Researcher: The target is Immunity protein 7: MYELVFWNYKEGIYLNHHLVYEAISEEEIVDGLEDLPIEVILNRIANVFSKWEKVDEKSWKNNDGVGAFHIRTTPQSIKIDCYGTEGKTMDKLVDILEEYKCPLYDPQVPERQDEFNE

The starting minibinder is: MRRKRKLTSRDRERGLKIFYLGALSILKQKLGEKGKEILEKRFDEFKSILDKAENFDEMEKAVEKFIEKVLN

Predicted starting complex, target first:
Amino acid sequence: MYELVFWNYKEGIYLNHHLVYEAISEEEIVDGLEDLPIEVILNRIANVFSKWEKVDEKSWKNNDGVGAFHIRTTPQSIKIDCYGTEGKTMDKLVDILEEYKCPLYDPQVPERQDEFNE
Amino acid sequence: MRRKRKLTSRDRERGLKIFYLGALSILKQKLGEKGKEILEKRFDEFKSILDKAENFDEMEKAVEKFIEKVLN
């Protein structure tokens, strides 16, 4: 199982990413994070994955292959659980969230992709 | 730092949700609607093996073994 985690810092704010991850995993509000346009982002994802079966409000299953993902949200964050998904599926999700200024946080590494260039 | 956290009830709902959907996708691809019927019939067994797992990696391994048993 892969977990993809996304949030956006307010301008000029930088926090310990792991502590932010732990707080949003408990569905806590975190001072210093932007509110996200959750419904806009979910609609964008639904459009990109229109050929997938939308199993419920926040769950998708591949009709033409293997894979599923489930989205969990707070007003300030989006977390996506993936199982059986191809890398290109996860790349699309990451690219969508980048459109909304939310770089990927990968809790297994752990690191955030807003600092990838060294 | 004492941030060791066992799986909460929420974590277990999370795992059950995503692993069930993924297993359904795999079994339906391999066996068609028969795969879906098998998973639905054996849901209590599926949930039980996930409930015994101590972390998400163990859940995933348990699901893989379950799928292999169904396919064999």

Modeller: All structures and outcomes here are predictions, with no binding measurements behind them.

Researcher: What does Arg2→Phe do? This binder loop arginine has no steady target partner.

Modeller: It is strongly favored by the calculation and becomes the running best. Phe2 lies against target Met1, Glu3, Pro107 and Gln108, and binder Ser25 gains a hydrogen bond to the target's Asn62 backbone. The ring probably anchors the loop by covering surface that arginine left exposed.

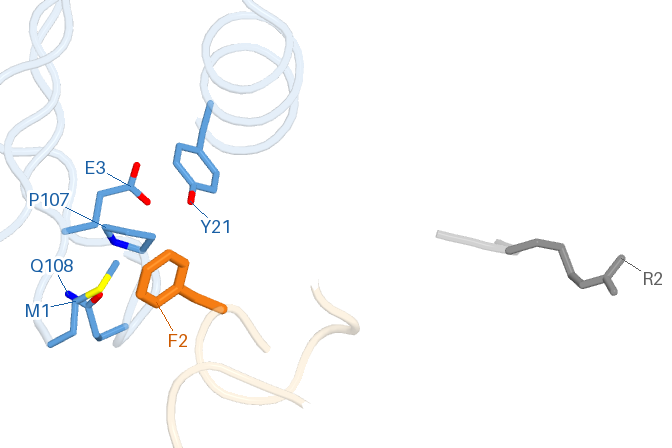
Arg2→Phe near target Met1, Glu3, Pro107 and Gln108, with the old binder overlaid on the new pose: old side chain gray, new orange, target residues blue. Only one of the repeated predictions is pictured each time, with dashes for its possible hydrogen bonds; only those that persist from model to model count as bonds in the text.

Researcher: And Phe19→Val + Glu60→Trp? Both old residues touch target Met1 and Tyr83, with Glu60 hydrogen-bonding to that methionine's backbone.

Modeller: This mutant ranks far worse and cannot be placed reliably on the target. Losing either the ring or the hydrogen bond could be responsible.

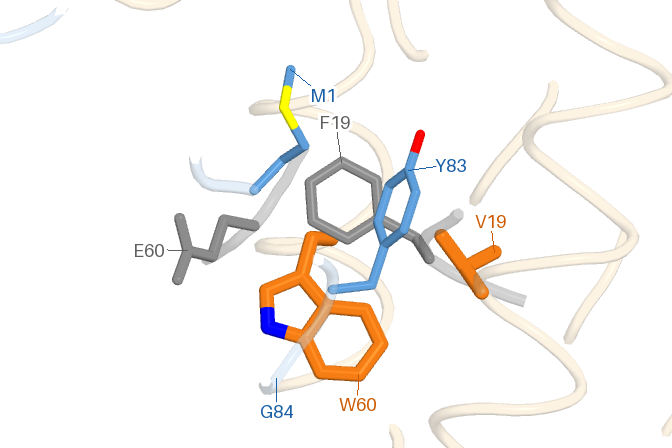
Phe19→Val + Glu60→Trp beside target Met1, Tyr83 and Gly84.

Researcher: What about Lys17→Arg + Glu60→Phe? Besides that glutamate, it replaces a lysine that salt-bridges target Asp56, hydrogen-bonds to Ser59 and touches His70.

Modeller: The predicted effect is strongly negative. No dependable arrangement emerges. Arginine may fit the lysine's site poorly, or phenylalanine's inability to keep the glutamate's hydrogen bond may matter.

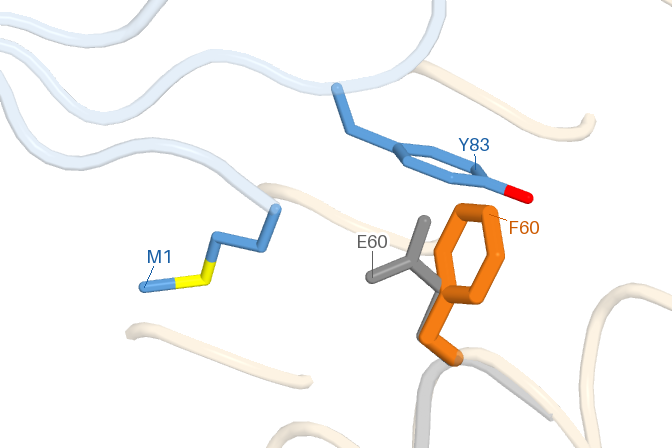
Glu60→Phe near target Met1 and Tyr83, overlaid on the earlier pose.

Researcher: How does Arg10→Asp + Val63→Ala fare? Arg10 forms a salt bridge with target Glu27, and Val63 rests against target Tyr83.

Modeller: It ranks about the same, so the running best stays. Asp10 only grazes target Arg72, Ala63 has no steady partner, and binder Phe2 loses target Gln108. Either those lost contacts matter little or opposing effects cancel.

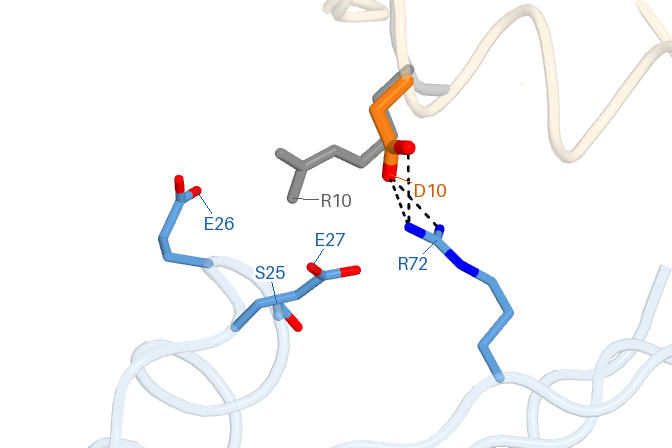
Arg10→Asp with target Glu26, Glu27 and Arg72.

Researcher: What happens with Phe19→Ile alone, where the binder's first helix meets target Met1 and Tyr83?

Modeller: It is predicted to destabilize the complex greatly, and the binder's position becomes uncertain. Hydrophobicity alone seems insufficient: branched isoleucine probably cannot reproduce the flat phenyl ring's fit against methionine and tyrosine.

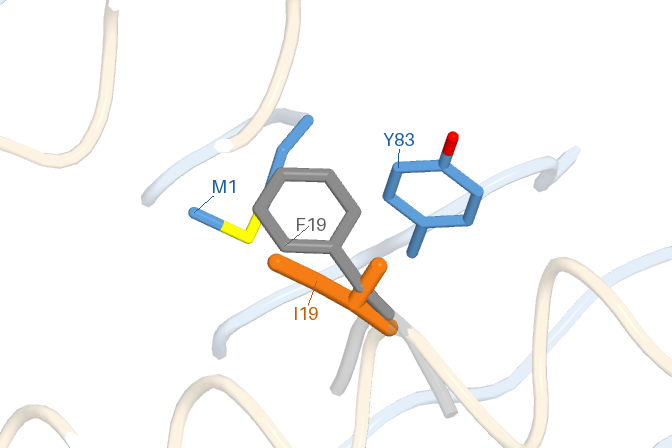
Phe19→Ile beside target Met1 and Tyr83.

Researcher: And Arg10→Ala + Phe19→Ile, which also removes the arginine paired with target Glu27?

Modeller: The calculation strongly disfavors it, again without a trustworthy pose. Phe19→Ile is damaging by itself, so this says little about the alanine.

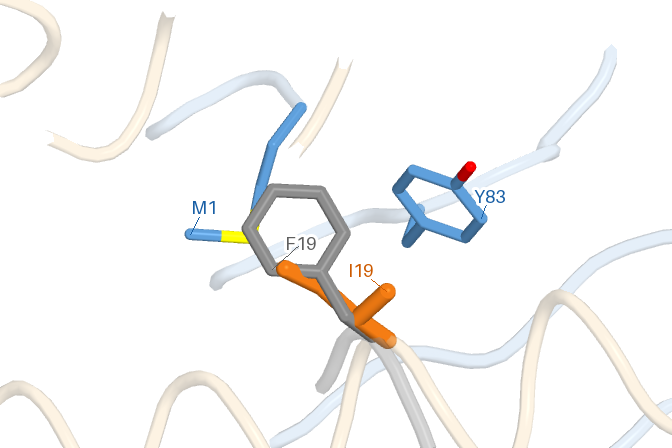
The Phe19→Ile replacement with target Met1 and Tyr83.

Researcher: What of Arg10→Lys + Gly22→Ile? Arg10 pairs with target Glu27, while Gly22, in the first helix, just brushes target Ala68 and Tyr83.

Modeller: It ranks far worse, with its placement unresolved. Lysine preserves the charge, so I suspect isoleucine crowds a spot where the helix approaches the target closely, though the pair cannot establish that.

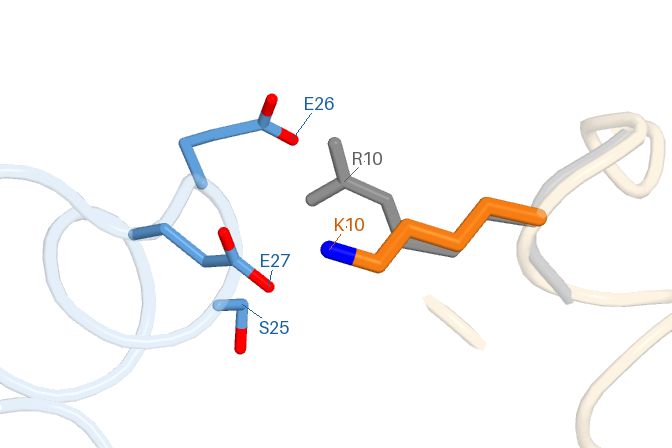
Arg10→Lys near target Glu26 and Glu27, overlaid on the earlier pose.

Researcher: How about Arg10→Asp + Gln29→Asn? Along with the partner of target Glu27, it changes a glutamine lying against target Gly65 and Val66.

Modeller: The predicted effect is positive, and both replacements join the running best. Asp10 now salt-bridges target Arg72, while the shorter Asn29 keeps the glutamine's contacts. An acid plausibly suits this spot because Arg72 also lies near the binder's positive Arg14, but either replacement could contribute.

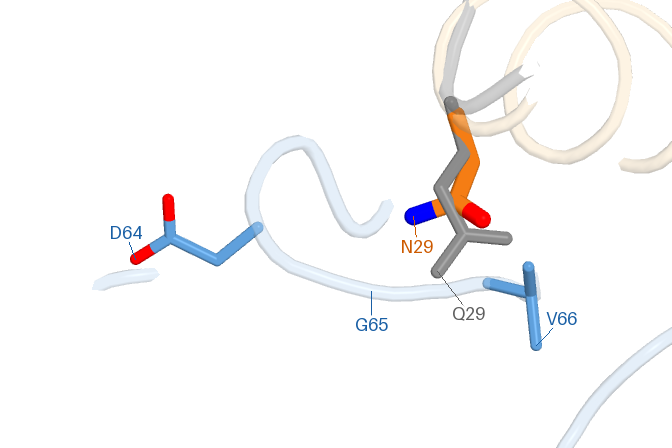
Gln29→Asn beside target Asp64, Gly65 and Val66.

Researcher: What does Lys17→Gly + Ile26→Met do? Lys17 engages target Asp56, Ser59 and His70, and Ile26 touches target Val66.

Modeller: This pair is heavily disfavored by the calculation, and its contacts cannot be assigned reliably. Glycine removes the charged side chain and tends to loosen helices, which may explain the result, although methionine could share the blame.

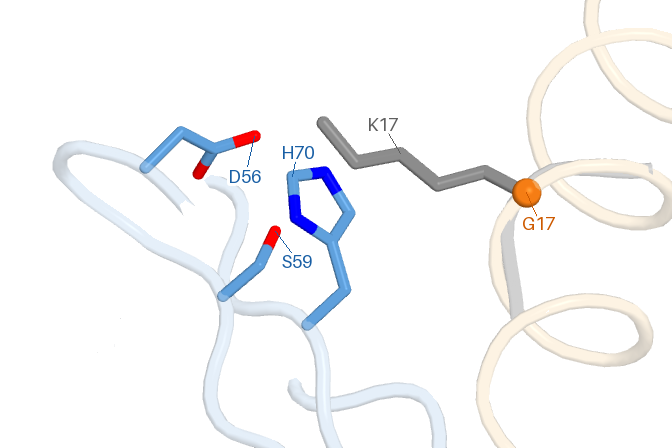
Lys17→Gly near target Asp56, Ser59 and His70, overlaid on the earlier pose.

Researcher: And Met1→Asn + Arg3→Tyr in the binder's opening loop? Its Met1 has no steady partner, while Arg3 hydrogen-bonds to the backbone of the target's Met1.

Modeller: The mutant ranks better and becomes the running best. Tyr3 keeps that hydrogen bond and adds contact with target Gln108, while Asn1 remains unengaged. Binder Lys36 also comes near the like-charged target Lys61. The added ring packing is a likely benefit, though this pair does not isolate it.

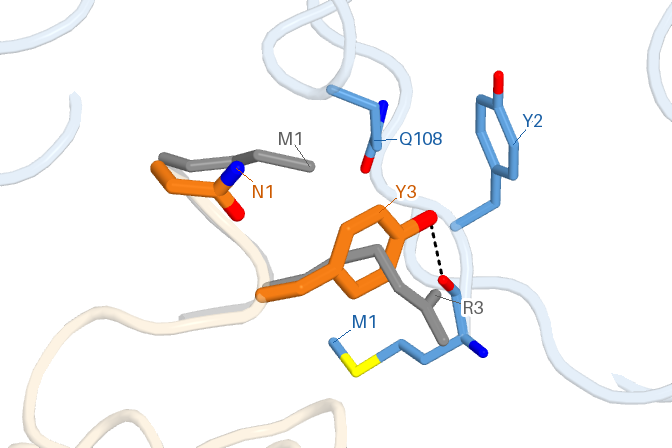
Binder Met1→Asn + Arg3→Tyr with target Met1, Tyr2 and Gln108.

Researcher: What about Leu21→Ile + Gly22→Met? Leu21 sits against target Val55, and Gly22 skims target Ala68 and Tyr83.

Modeller: Together they are predicted to destabilize the complex severely, leaving no credible pose. Both mutants that enlarge Gly22 fare badly, suggesting limited room, but each carries another replacement.

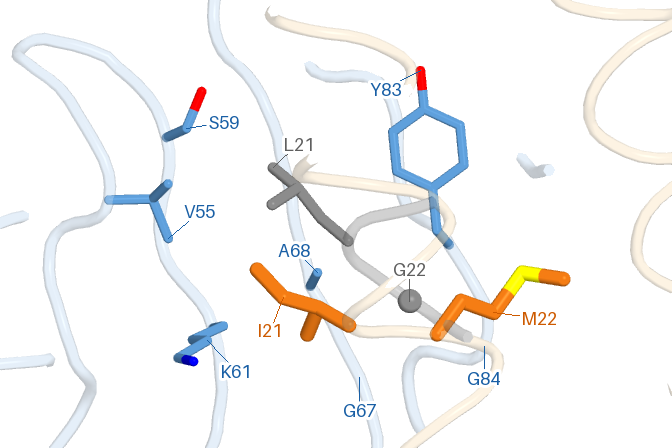
Leu21→Ile + Gly22→Met among target Val55, Lys61, Ala68 and Tyr83.

Researcher: How does Arg14→His + Lys17→Gln compare? Arg14 salt-bridges target Glu3 and Asp81, and Lys17 does the same with target Asp56.

Modeller: It ranks far worse, and the binding geometry is uncertain. Largely neutral side chains probably leave those target acids without complementary charges.

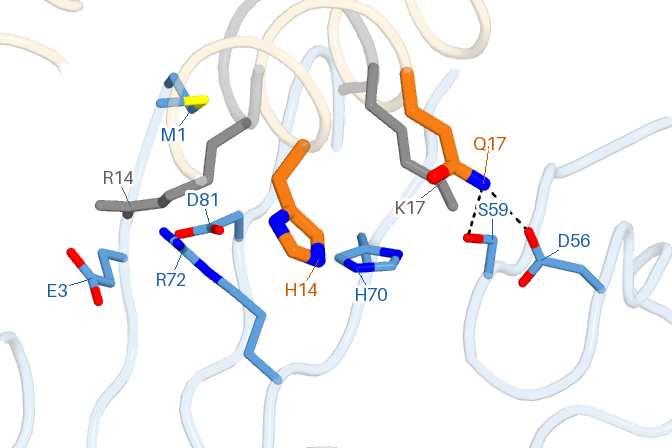
Arg14→His + Lys17→Gln with target Glu3, Asp56, His70 and Asp81.

Researcher: And Asp10→Lys + Phe19→Tyr? Asp10 pairs with target Arg72, and Phe19 contacts target Met1 and Tyr83.

Modeller: The predicted effect is sharply negative. Lys10 loses the salt bridge and hardly reaches target Glu27. Tyr19 keeps the ring contacts and hydrogen-bonds to the target's Met1 backbone, but binder Ser25, Ile26 and Asn29 lose packing against target Gly67, Tyr83 and Val66, respectively. The charge reversal may be costly, or the hydroxyl may shift the helix.

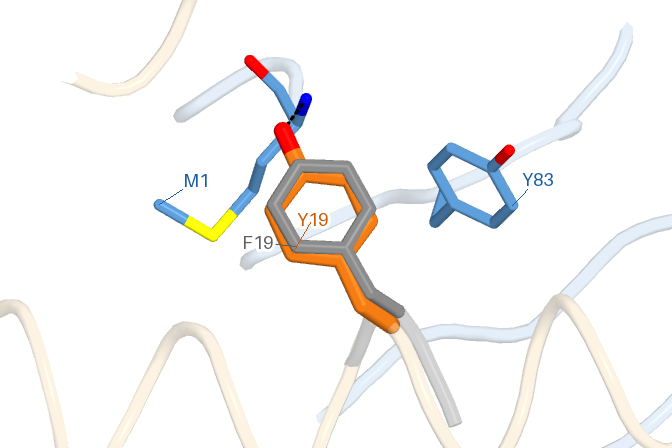
Phe19→Tyr beside target Met1 and Tyr83.

Researcher: What of Ile18→Leu + Val63→Ala? Ile18 nestles among target Met1, Ala68, Phe69, Asp81, Cys82 and Tyr83, and Val63 touches that tyrosine too.

Modeller: It ranks worse. Leu18 loses target Cys82, and Ala63 scarcely meets Tyr83. Binder Phe2 trades target Pro107 and Gln108 for Met1, and binder Asp10 loses its salt bridge, despite new contacts elsewhere. Since Val63→Ala appeared in a neutral pair, leucine's different branching is the likelier cause.

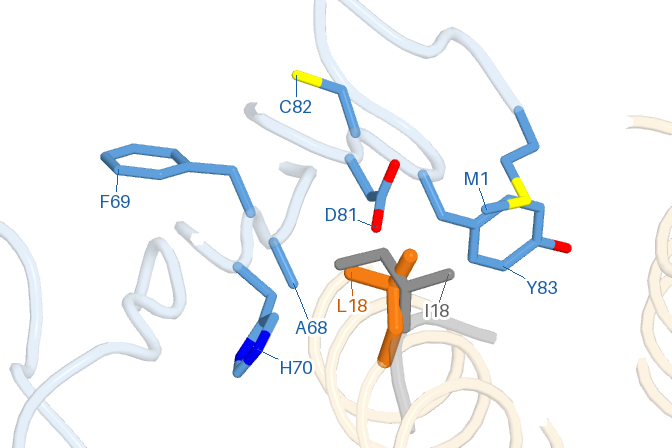
Ile18→Leu among target Met1, Ala68, Phe69, Cys82 and Tyr83.

Researcher: How about Tyr3→Arg + Lys28→Glu? Tyr3 contacts target Met1 and Gln108, while Lys28 lightly brushes target Asn63.

Modeller: The ranking is essentially unchanged, and the running best stays. Arg3 keeps the backbone hydrogen bond but loses target Gln108, while Glu28 salt-bridges target Lys61. Binder Ile26 also loses target Tyr83. Better charge pairing may offset the lost packing.

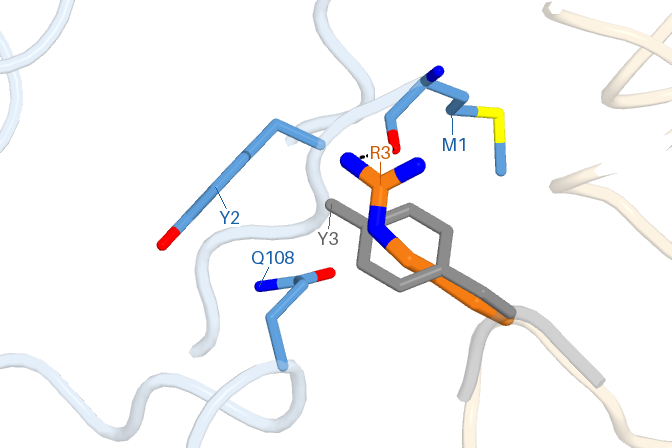
Tyr3→Arg near target Met1, Tyr2 and Gln108.

Researcher: What does Asp10→Gly do alone, replacing the partner of target Arg72?

Modeller: It is disfavored by the calculation. Gly10 makes no lasting contact, and binder Phe2 loses target Gln108. This supports a role for the salt bridge, though glycine's flexibility may also weaken the helix.

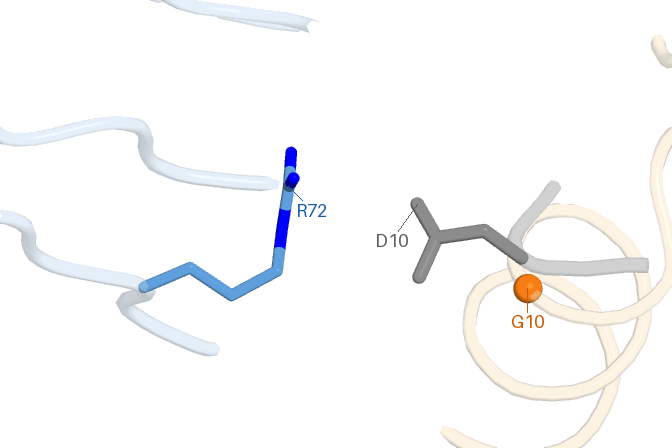
Asp10→Gly beside target Arg72.

Researcher: And Phe2→Tyr + Arg14→Tyr? Phe2 lies against target Glu3, Pro107 and Gln108, and Arg14 bridges target Glu3 and Asp81.

Modeller: This mutant ranks far worse and has no well-defined placement. Losing arginine's salt bridges is a plausible cause, but the added hydroxyl at position 2 cannot be excluded.

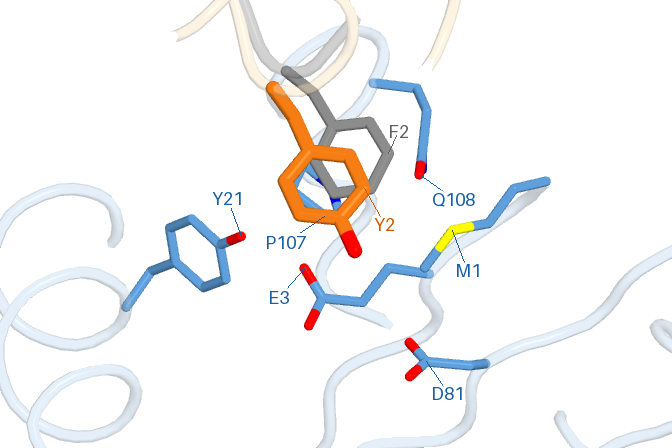
Phe2→Tyr near target Glu3, Pro107 and Gln108, overlaid on the earlier pose.

Researcher: Which design is best overall?

Modeller: The one carrying Met1→Asn + Arg2→Phe + Arg3→Tyr + Arg10→Asp + Gln29→Asn. It ranks far better than the start and has a confidently predicted interface. Its sequence is: NFYKRKLTSDDRERGLKIFYLGALSILKNKLGEKGKEILEKRFDEFKSILDKAENFDEMEKAVEKFIEKVLN

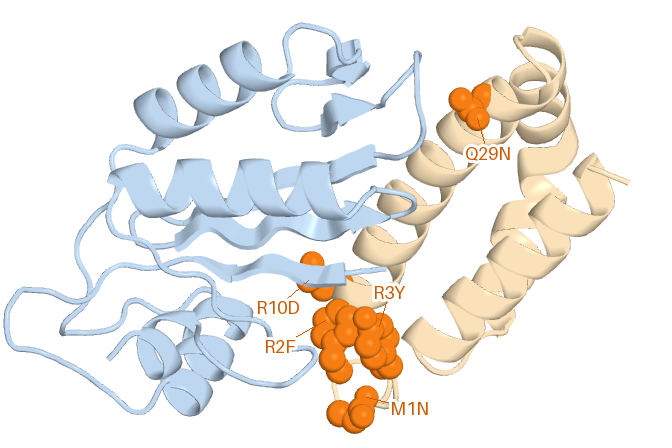
The whole final complex, with the target pale blue, the binder pale orange and side chains that differ from the start as orange spheres.

Researcher: What does this target want from a binder?

Modeller: The predictions favor an aromatic opening loop, with Phe2 and probably Tyr3 near target Gln108. Along the first helix, they favor Asp10 facing target Arg72, Arg14 facing target Glu3 and Asp81, and Lys17 facing target Asp56. The binder's hydrophobic Ile18 and Phe19 cover target Met1 and Tyr83, with Glu60 hydrogen-bonding alongside, while its Ser25, Ile26 and Asn29 meet the target loop around Val66.

The clearest things to avoid are isoleucine at binder position 19 and glycine at 10. With less certainty, because the replacements come in pairs, the predictions also disfavor enlarging Gly22, reshaping Ile18, removing the positive charges at 14 and 17, and putting an aromatic ring at 60.